# Side-chain edits in a minibinder against a peptidase A2 domain-containing protein

An isoleucine set in a loop, with a glutamate and an aspartate just before it, marks the site studied here on a peptidase A2 domain-containing protein. Other hydrophobic side chains lie nearby, bordered by charged and polar ones. Every structure and binding effect described below was predicted by computation, and none was measured.

Target sequence: MEIEFDFREEQSRIFGQILRPVAEVTFINNEKEVLEYPYVDSGADISLIPKSVGNFLGFEIGKADEITEIKGIGERGVPIIIKKAKIRIGEKLFETRIAWALIEEVPLLLGRTDVFNLFDICFEKNKKTIFSE

Starting binder, 92 residues: DITAYLSYFARLEDQDGDEYGLLIDMELDEDGDLTVTVYVYKDKQFEKVGTSDDLDDLIDAFIDKGFKDPQAIDHFKDAFERALELFLEKLQ

Structure prediction before any mutation:
Amino acid sequence: MEIEFDFREEQSRIFGQILRPVAEVTFINNEKEVLEYPYVDSGADISLIPKSVGNFLGFEIGKADEITEIKGIGERGVPIIIKKAKIRIGEKLFETRIAWALIEEVPLLLGRTDVFNLFDICFEKNKKTIFSE
Amino acid sequence: DITAYLSYFARLEDQDGDEYGLLIDMELDEDGDLTVTVYVYKDKQFEKVGTSDDLDDLIDAFIDKGFKDPQAIDHFKDAFERALELFLEKLQ
């Protein structure tokens, strides 16, 4: 399977218009699914979704869930709970661990855990992200 | 259908100086009805405090979970007011 996703044009406060690598990813939990366009982030340990996306997928806070913090450069840590869900990229459907943020103002990321070992991922000259097996 | 939401998280200390997390989820539906759900996170465990559209009900539930210290109640009220401010800003 090989599938391509065009980079998404976005406005940067500092640099003007910039192209960012995104992928078309369906997140699935039980009978709920949502189509999103996370950044493909090889520097992220784990995929990250905002609180509302997890709410829609039917994620719930359980007594045994534990808070972990994910930190970036110059940022306070983001409180997250790790959940398991399925994701689909192109025709490939697989289980993955997801960082479900307890706040909304976080980027939507496709990260390394449970994902990057399943694909060769290529950035074709600031234009396309290519997923192949 | 939910038309707007906000999740607010704060780290607080109880009267013994032990840290706990307070999570406040606010959701607004198509009819304009607000639903607020509150959780506390302590000793690596979550506990749901309650779900209501009424702050007094949530304060009573917070107290019923053992947060009876006047400072803890004041901090809860402050967090709720801050979450509501952020929510209203988002609706603008």
């Amino acid at each position: 399977m090989e599938i391509e996703f065009d980079f998404r044009e976005e406005q940067s406060r500092i640099f003007g218009q910039i192209l960012r690598p995104v992928a078309e990813v369906t997140f699935i939990n039980n009978e709920k699914e949502v189509l999103e366009y996370p950044y493909v982030d090889s520097g992220a340990d784990i995929s990250l979704i905002p609180k509302s996306v997890g709410n829609f997928l039917g994620f719930e806070i359980g007594k045994a869930d534990e808070i972990t913090e994910i930190k970036g450069i110059g940022e306070r840590g983001v409180p997250i709970i790790i959940k398991k869900a399925k994701i689909r990229i192109g025709e490939k459907l697989f289980e993955t661990r997801i960082a479900w943020a307890l706040i909304e103002e976080v980027p939507l990321l496709l990260g390394r855990t449970d994902v990057f070992n399943l694909f060769d991922i290529c950035f074709e000259k600031n234009k396309k992200t290519i997923f192949s097996e | 259908d939910i038309t707007a939401y906000l999740s607010y998280f704060a780290r607080l200390e109880d009267q013994d100086g032990d840290e706990y997390g307070l999570l406040i989820d606010m959701e607004l539906d198509e009819d304009g009805d607000l639903t607020v759900t509150v959780y506390v996170y302590k000793d690596k465990q979550f506990e749901k405090v309650g779900t209501s559209d009424d702050l007094d009900d949530l304060i009573d539930a917070f107290i019923d979970k053992g947060f009876k210290d006047p400072q803890a109640i004041d901090h809860f009220k402050d967090a709720f007011e801050r979450a509501l401010e952020l929510f209203l800003e988002k609706l603008q």

The starting binder met the target with its β-sheet. Binder Phe9, Leu23, Tyr39, Tyr41 and Phe46 covered a hydrophobic patch formed by target Ile61, Ile67, Pro79, Ile81 and Leu102. Around it, binder Arg11 and Asp25 made salt bridges with target Glu69 and Lys51, respectively. Each design was made from, and compared with, the best design up to that point, called the reference. All edits were in the binder.

## The first strand

The predicted affinity of the Ser7Tyr + Arg11His design was about that of the starting reference. Ser7 had rested against target Lys51, and Arg11 had paired with target Glu69. The edited binder docked differently: Tyr7 lay against target Glu69 and Pro79 and hydrogen-bonded to Arg76, while His11 met target Ile61, Gly62 and Lys63 and bonded to the Gly62 backbone. The tie therefore compared different arrangements and said little about either edit in the original one. Neither was kept.

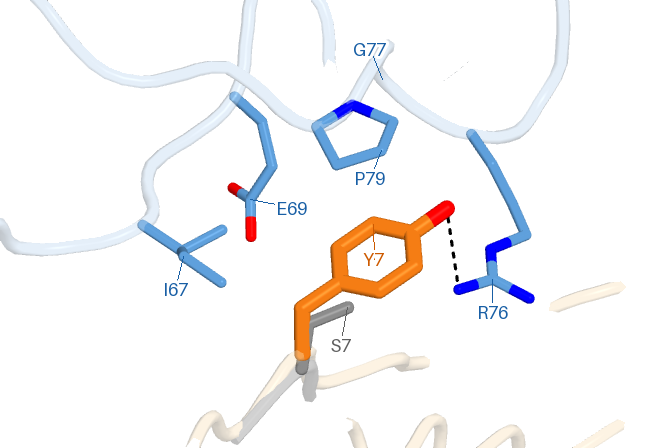
Ser7Tyr near target Glu69, Arg76 and Pro79, with the old binder laid onto the new pose; in the close-ups, old side chains are gray, new ones orange and target residues blue. These views use one predicted model apiece and draw its polar contacts as dashes; the text goes by what most predictions agree on, which may be fewer bonds.

Taken alone, Ser7Ala was predicted to bind more tightly than the reference. Alanine retained the contact with target Lys51 and added one with Ile103. Removing the hydroxyl left a small nonpolar group, which plausibly suited the isoleucine and the aliphatic stem of the lysine. Elsewhere, binder Asp25 and Glu27 gained hydrogen bonds to target Asn55, and binder Lys90 formed a salt bridge with target Glu105. This design became the reference.

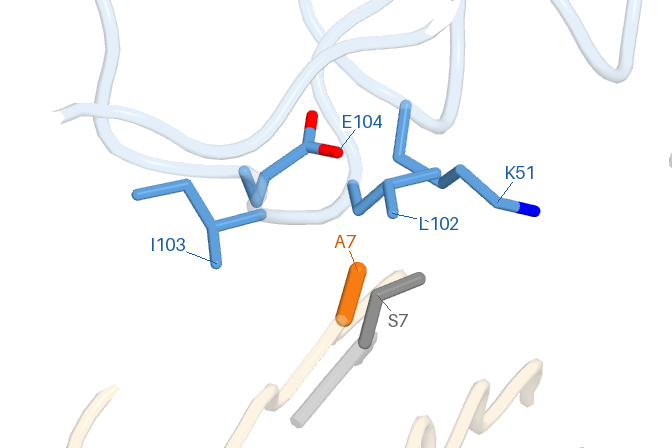
Ser7Ala beside target Lys51, Leu102, Ile103 and Glu104.

## The periphery of the binding face

Glu47Asp gave no appreciable change in predicted affinity. The edit shortened an acidic side chain on the fourth strand while preserving its charge. Neither version held a steady contact with the target, and Glu47 was retained.

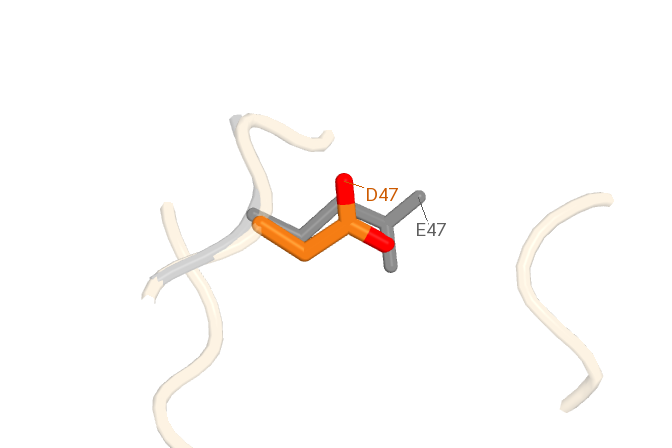
Glu47Asp, with no target residue close enough to be drawn.

Ala61Arg was computed to be inconsequential. This position in the binder's first helix made no lasting target contact as alanine or as arginine, so the added length and positive charge apparently found no partner. The edit was not kept.

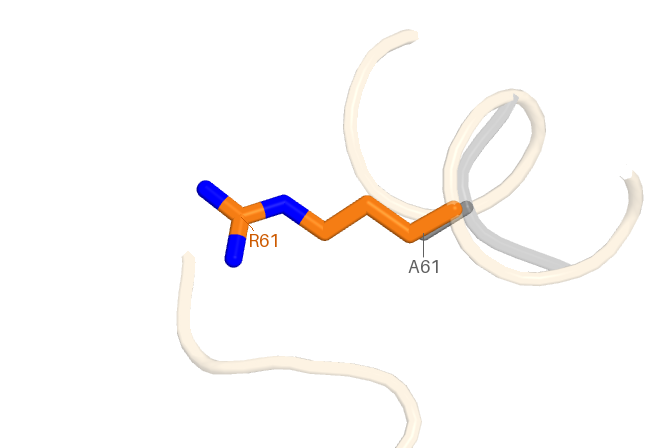
Ala61Arg, with no target residue within drawing range.

The modelled affinity of the Tyr8Phe design was maintained. Both rings only grazed target Leu102 from the first strand, suggesting that the tyrosine hydroxyl contributed little to the interface. The reference was unchanged.

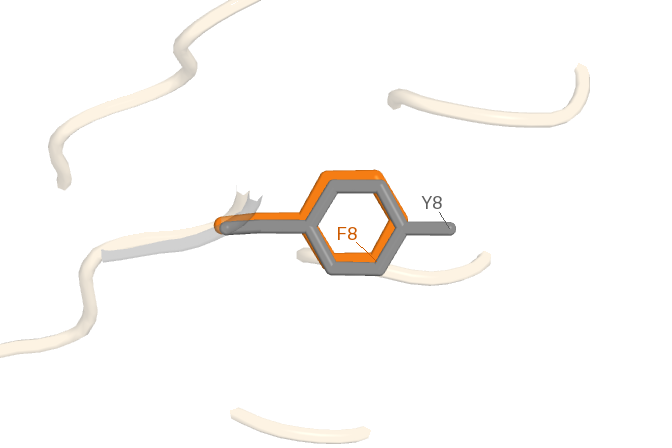
Tyr8Phe, with no target residue near enough to appear.

## The sheet over the hydrophobic patch

Phe9Trp + Arg11Tyr + Leu23Trp + Lys44Val was expected to bind far less tightly than the reference. Phe9 had covered target Ile67, Pro79 and Leu102, Leu23 had also rested on Leu102, Arg11 had paired with Glu69, and Lys44 had brushed the loop around Glu66. The edited binder could not be placed with confidence, so its contacts were unknown. Crowding by two tryptophans and removal of the salt bridge were both plausible causes. The design was dropped.

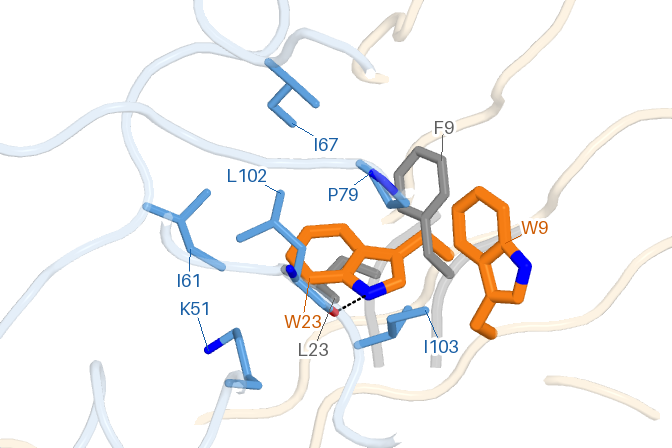
Phe9Trp and Leu23Trp, with target residues including Ile67, Pro79 and Leu102.

Phe9Trp + Leu23Val came out level with the reference in predicted affinity. Trp9 covered the same target residues as Phe9, while the shorter Val23 only skimmed Ile61 and Leu102. Binder Tyr5 gained packing against target Lys51 and Glu104 and a hydrogen bond to Asn55, as binder Asp25 and Glu27 lost their bonds to that asparagine. Tryptophan was thus tolerated at position 9, at least alongside a small residue at 23. The pair was not adopted.

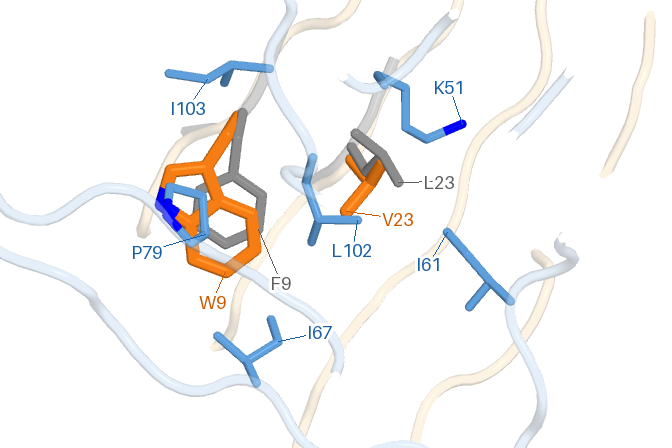
Phe9Trp and Leu23Val near target Ile61, Ile67, Pro79 and Leu102.

## The third and fourth strands and their surroundings

Glu27Asn + Tyr41Phe + Phe46Ile + Lys90Leu was computed to be strongly detrimental. Tyr41 had packed against target Glu66 and Ile67 and hydrogen-bonded to the Ile67 backbone. Phe41, lacking the hydroxyl, touched Ile67 and Leu102 without that bond. Phe46 had spanned target Ile61, Asp65, Ile67, Ile81 and Leu102, with a backbone-to-backbone hydrogen bond to Lys63. Ile46 no longer reached Ile81 or Leu102, and the backbone bond disappeared.

Asn27 and Leu90 also gave up the links to target Asn55 and Glu105, while binder Phe9 lost Ile67 and Leu102 and binder Asp25 lost Asn55. New contacts from binder Tyr5 and a salt bridge from binder Lys44 to target Glu66 evidently did not compensate. The central packing appeared to have loosened, although no single edit could be blamed, and none was kept.

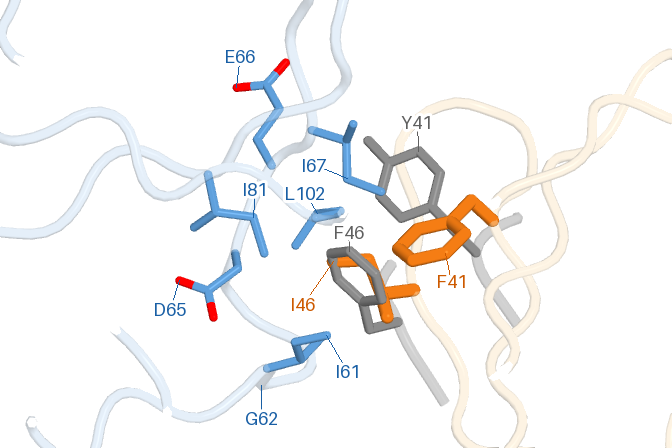
Phe46Ile and Tyr41Phe, with target Ile61, Glu66, Ile67, Ile81 and Leu102 among the residues drawn.

The predicted affinity of the Tyr8Val + Glu27Lys + Gln45Leu + Phe46Tyr design decreased sharply. The original residues had grazed target Leu102, bonded to Asn55, lain against Lys63 and covered the hydrophobic patch, respectively. No reliable complex emerged. A hydroxyl added at position 46 might have been costly to bury among isoleucines, but the charge reversal at 27 and the other edits could also have contributed. The reference stood.

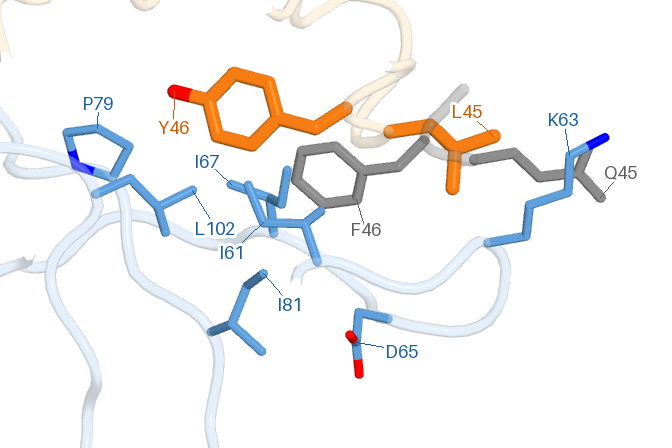
Phe46Tyr and Gln45Leu near target Ile61, Lys63, Ile67 and Ile81.

Tyr5Leu + Leu23Ala + Lys44Tyr + Phe46Val was predicted to bind much more weakly than the reference. It shrank the side chains that had met target Ser52 (Tyr5), Leu102 (Leu23) and the broad patch (Phe46), and put a ring in place of the lightly engaged Lys44. Loss of nonpolar surface was a reasonable explanation, but the docking was too uncertain to confirm it. These edits were discarded.

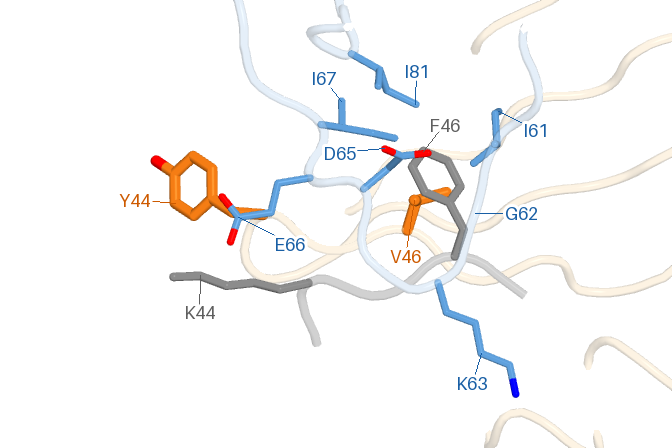
Phe46Val and Lys44Tyr, with target Ile61, Lys63, Glu66 and Ile67 among their neighbors.

Tyr41Arg + Gln45Met gave a large loss in predicted affinity. Tyr41 had supplied both packing and a hydrogen bond at target Ile67, and Gln45 had contacted target Lys63. Although arginine might seem a match for the neighboring target Glu66, no credible binding mode was found. A flexible, charged chain may have been a poor substitute for a ring against isoleucine. The pair was not kept.

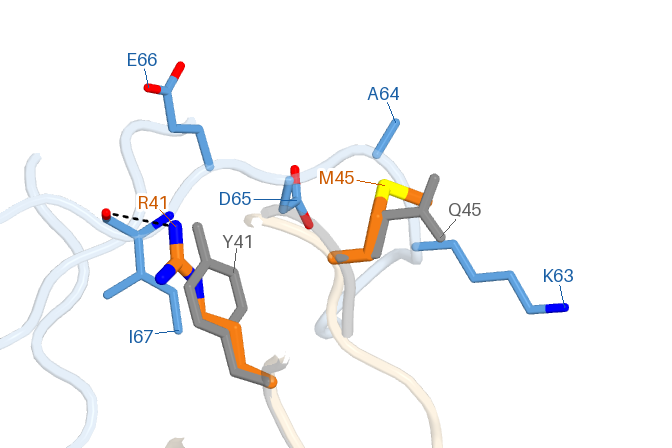
Tyr41Arg and Gln45Met beside the target loop from Lys63 to Ile67.

Tyr41Arg + Phe46Ile was computed to be highly unfavorable. It removed both the ring that had lain on target Glu66 and Ile67 and the ring that had reached across to Ile61 and Ile81, and the binder's position became uncertain. Each edit had already appeared in a much poorer design, but neither was tested alone. Both aromatic residues were retained.

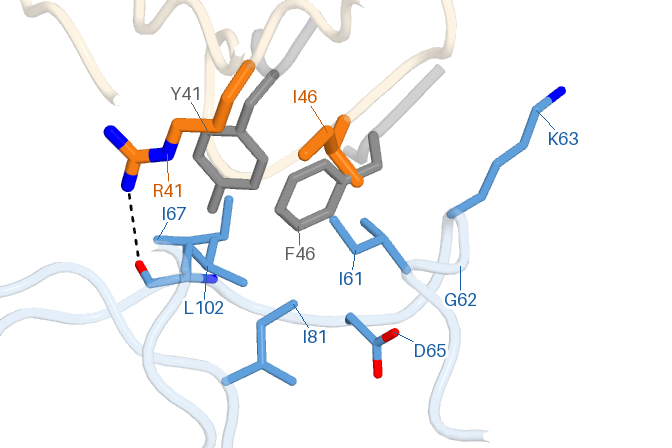
Phe46Ile and Tyr41Arg near target Ile61, Asp65, Ile67 and Ile81.

## The polar rim

The modelled affinity of the Glu27Tyr + Lys90Tyr design decreased. Glu27 had hydrogen-bonded to target Asn55, and Lys90, in the second helix, had paired with target Glu105. Neither tyrosine made a steady contact. Binder Asp25 also lost its bond to Asn55, although binder Tyr5 gained bonds to that residue and to target Lys51. The rings apparently offered nothing in return for the polar interactions they displaced, and they were not kept.

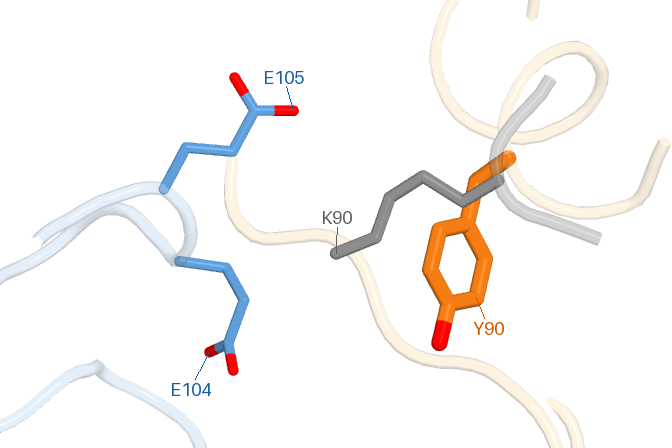
Lys90Tyr beside target Glu104 and Glu105.

Tyr5Phe + Leu6Ala + Leu23Val + Tyr41Ile was expected to bind far more weakly than the reference. Tyr5 had touched target Ser52, Leu6 had grazed Glu105, Leu23 had packed on Leu102, and Tyr41 had bonded to the Ile67 backbone. No dependable model of the complex was obtained. Leu23Val had been tolerated earlier, whereas isoleucine at 41 could supply neither a ring nor a side-chain hydrogen bond. Tyr41Ile was therefore a suspect, though not an isolated cause. The design was set aside.

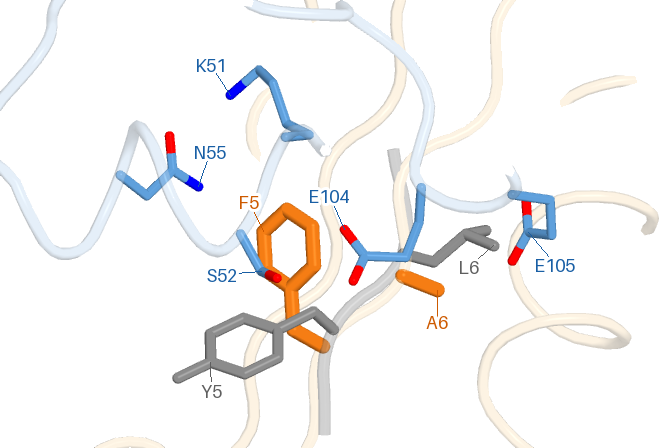
Tyr5Phe and Leu6Ala near target Lys51, Ser52, Asn55, Glu104 and Glu105.

Lys44His left predicted affinity essentially unchanged. Both residues, in the loop between the third and fourth strands, made only glancing contact with target Lys63, Asp65 and Glu66. A full positive charge there seemed to add little despite the nearby acids. Lys44 remained.

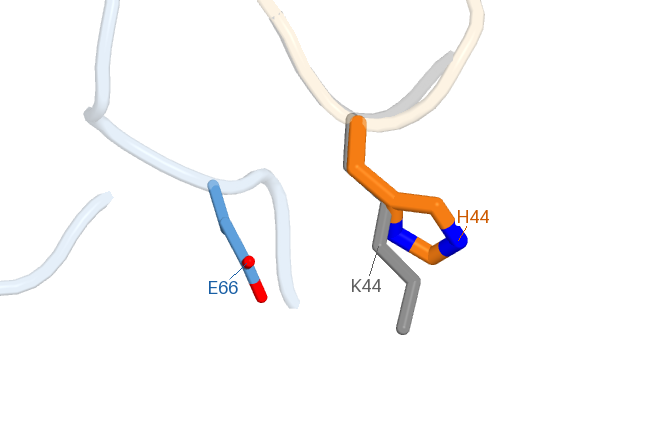
Lys44His next to target Glu66.

## The surface around target Lys51 and Leu102

Ala7Leu was computed to be strongly detrimental. Alanine had fitted against target Lys51 and Ile103, whereas the leucine design had no well-defined placement on the target. Because this was the only edit, the result suggested that the space could not take a larger branched side chain, even a nonpolar one. It was not adopted.

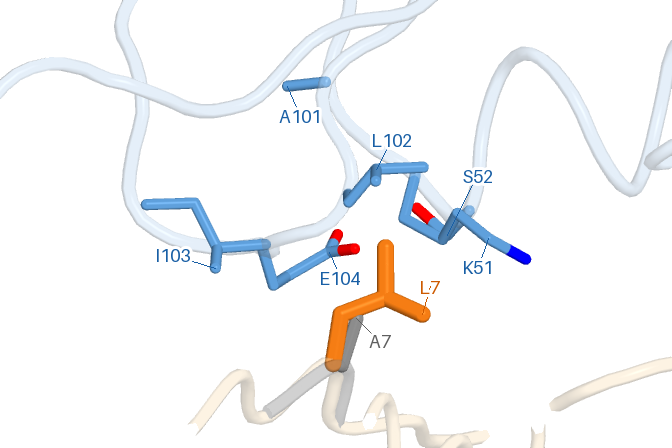
Ala7Leu laid onto the earlier design's pose, near target Lys51, Ser52, Leu102 and Ile103.

The predicted affinity of the Ala7Tyr design fell steeply. A large ring replaced the methyl group against target Lys51 and Ile103, and no trustworthy complex resulted. Tyr7 had been tolerated earlier, but only together with Arg11His and in a different docking arrangement. Taken together, the results implied little room at position 7 in the reference arrangement, and alanine stayed.

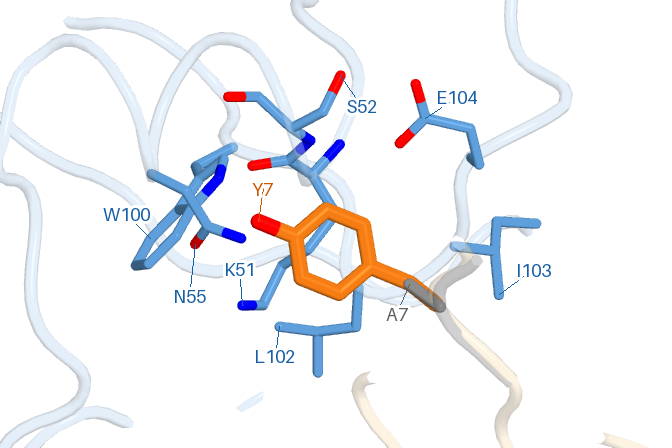
Ala7Tyr laid onto the earlier design's pose, near target Lys51, Asn55, Trp100 and Ile103.

Leu23Val + Leu88Lys was predicted to bind more tightly than the reference. On the second strand, Val23 traded the packing of Leu23 against target Leu102 for light contact with Ile61 and Leu102. Position 88, in the second helix, had no steady target contact before or after. Binder Tyr5 gained packing on target Lys51 and a bond to Asn55, binder Asp25 and Glu27 lost their Asn55 bonds, and binder Arg11 came close to the like-charged target Arg76. These mixed changes did not explain the gain, and neither edit was isolated. Both were carried into the new reference.

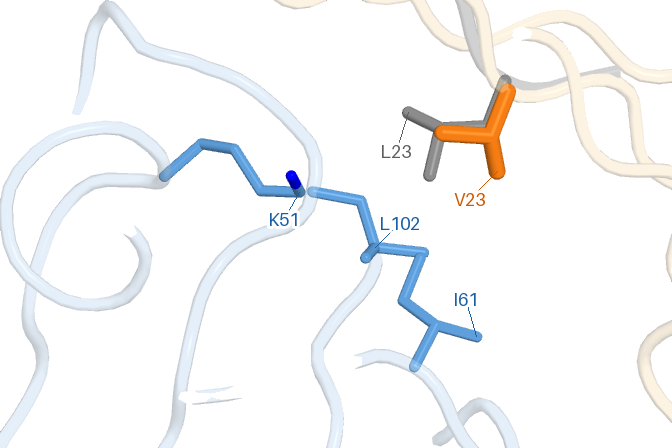
Leu23Val near target Lys51, Ile61 and Leu102.

Tyr5Phe + Asp16Asn + Gly21Ala + Gln45Ile gave a gain in predicted affinity. Phe5 kept the packing of Tyr5 against target Lys51, Ser52 and Glu104 while giving up the hydrogen bond to Asn55. Loop position 16 stayed clear of the target, and the new methyl group of Ala21 just reached target Ile67. Ile45 packed against target Lys63, which Gln45 had only brushed in the preceding reference, and binder Glu47 formed a salt bridge with the same lysine. Engaging both the stem and the charged tip of Lys63 may have helped, but the credit could not be divided among the edits. All were kept.

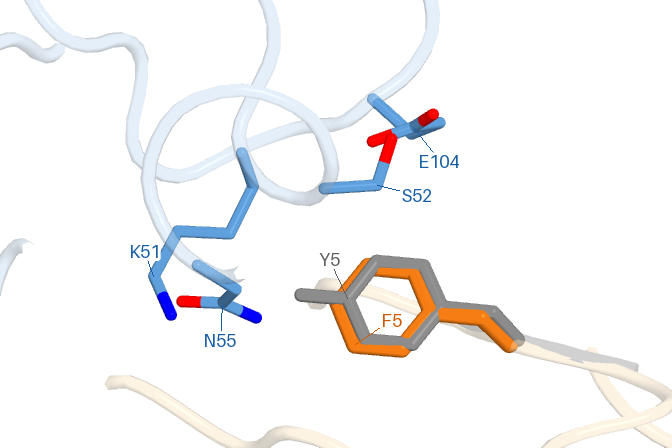
Tyr5Phe beside target Lys51, Ser52, Asn55 and Glu104.

## The interface as a whole

That last design was the best overall, carrying Tyr5Phe + Ser7Ala + Asp16Asn + Gly21Ala + Leu23Val + Gln45Ile + Leu88Lys. It was predicted to bind far better than the starting binder, and its interface was modelled with confidence.

Final binder: DITAFLAYFARLEDQNGDEYALVIDMELDEDGDLTVTVYVYKDKIFEKVGTSDDLDDLIDAFIDKGFKDPQAIDHFKDAFERALELFKEKLQ

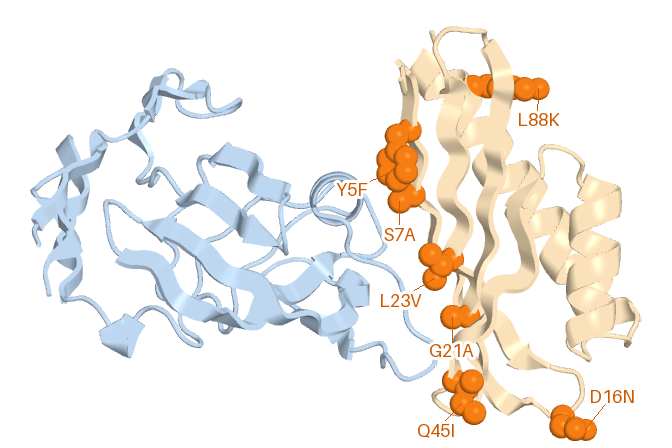
The whole final complex, with the target in pale blue, the binder in pale orange and the side chains that differ from the start as orange spheres.

The predictions favored an aromatic sheet over the target's hydrophobic patch. Binder Phe9 covered target Ile67, Pro79 and Leu102, Tyr39 met Ile61, Tyr41 packed on Ile67 and bonded to its backbone, and Phe46 spanned Ile61, Ile67 and Ile81 while bonding to the Lys63 backbone. Every design that altered Tyr41 or Phe46 fared far worse, although each carried other edits. Position 7 gave the clearest evidence, favoring alanine against target Lys51 and Ile103. Valine sufficed at 23, as did phenylalanine at 5.

At the rim, the favored design paired binder Arg11, Asp25, Glu47 and Lys90 with target Glu69, Lys51, Lys63 and Glu105, respectively, and laid the nonpolar Ile45 against Lys63. Hydrogen bonds to target Asn55 appeared dispensable, and the single edits tried at binder positions 8, 44, 47 and 61 made little difference. The predictions argued against a bulky side chain at position 7, against replacing Glu27 and Lys90 together with rings, and against combinations that disturbed Tyr41 or Phe46.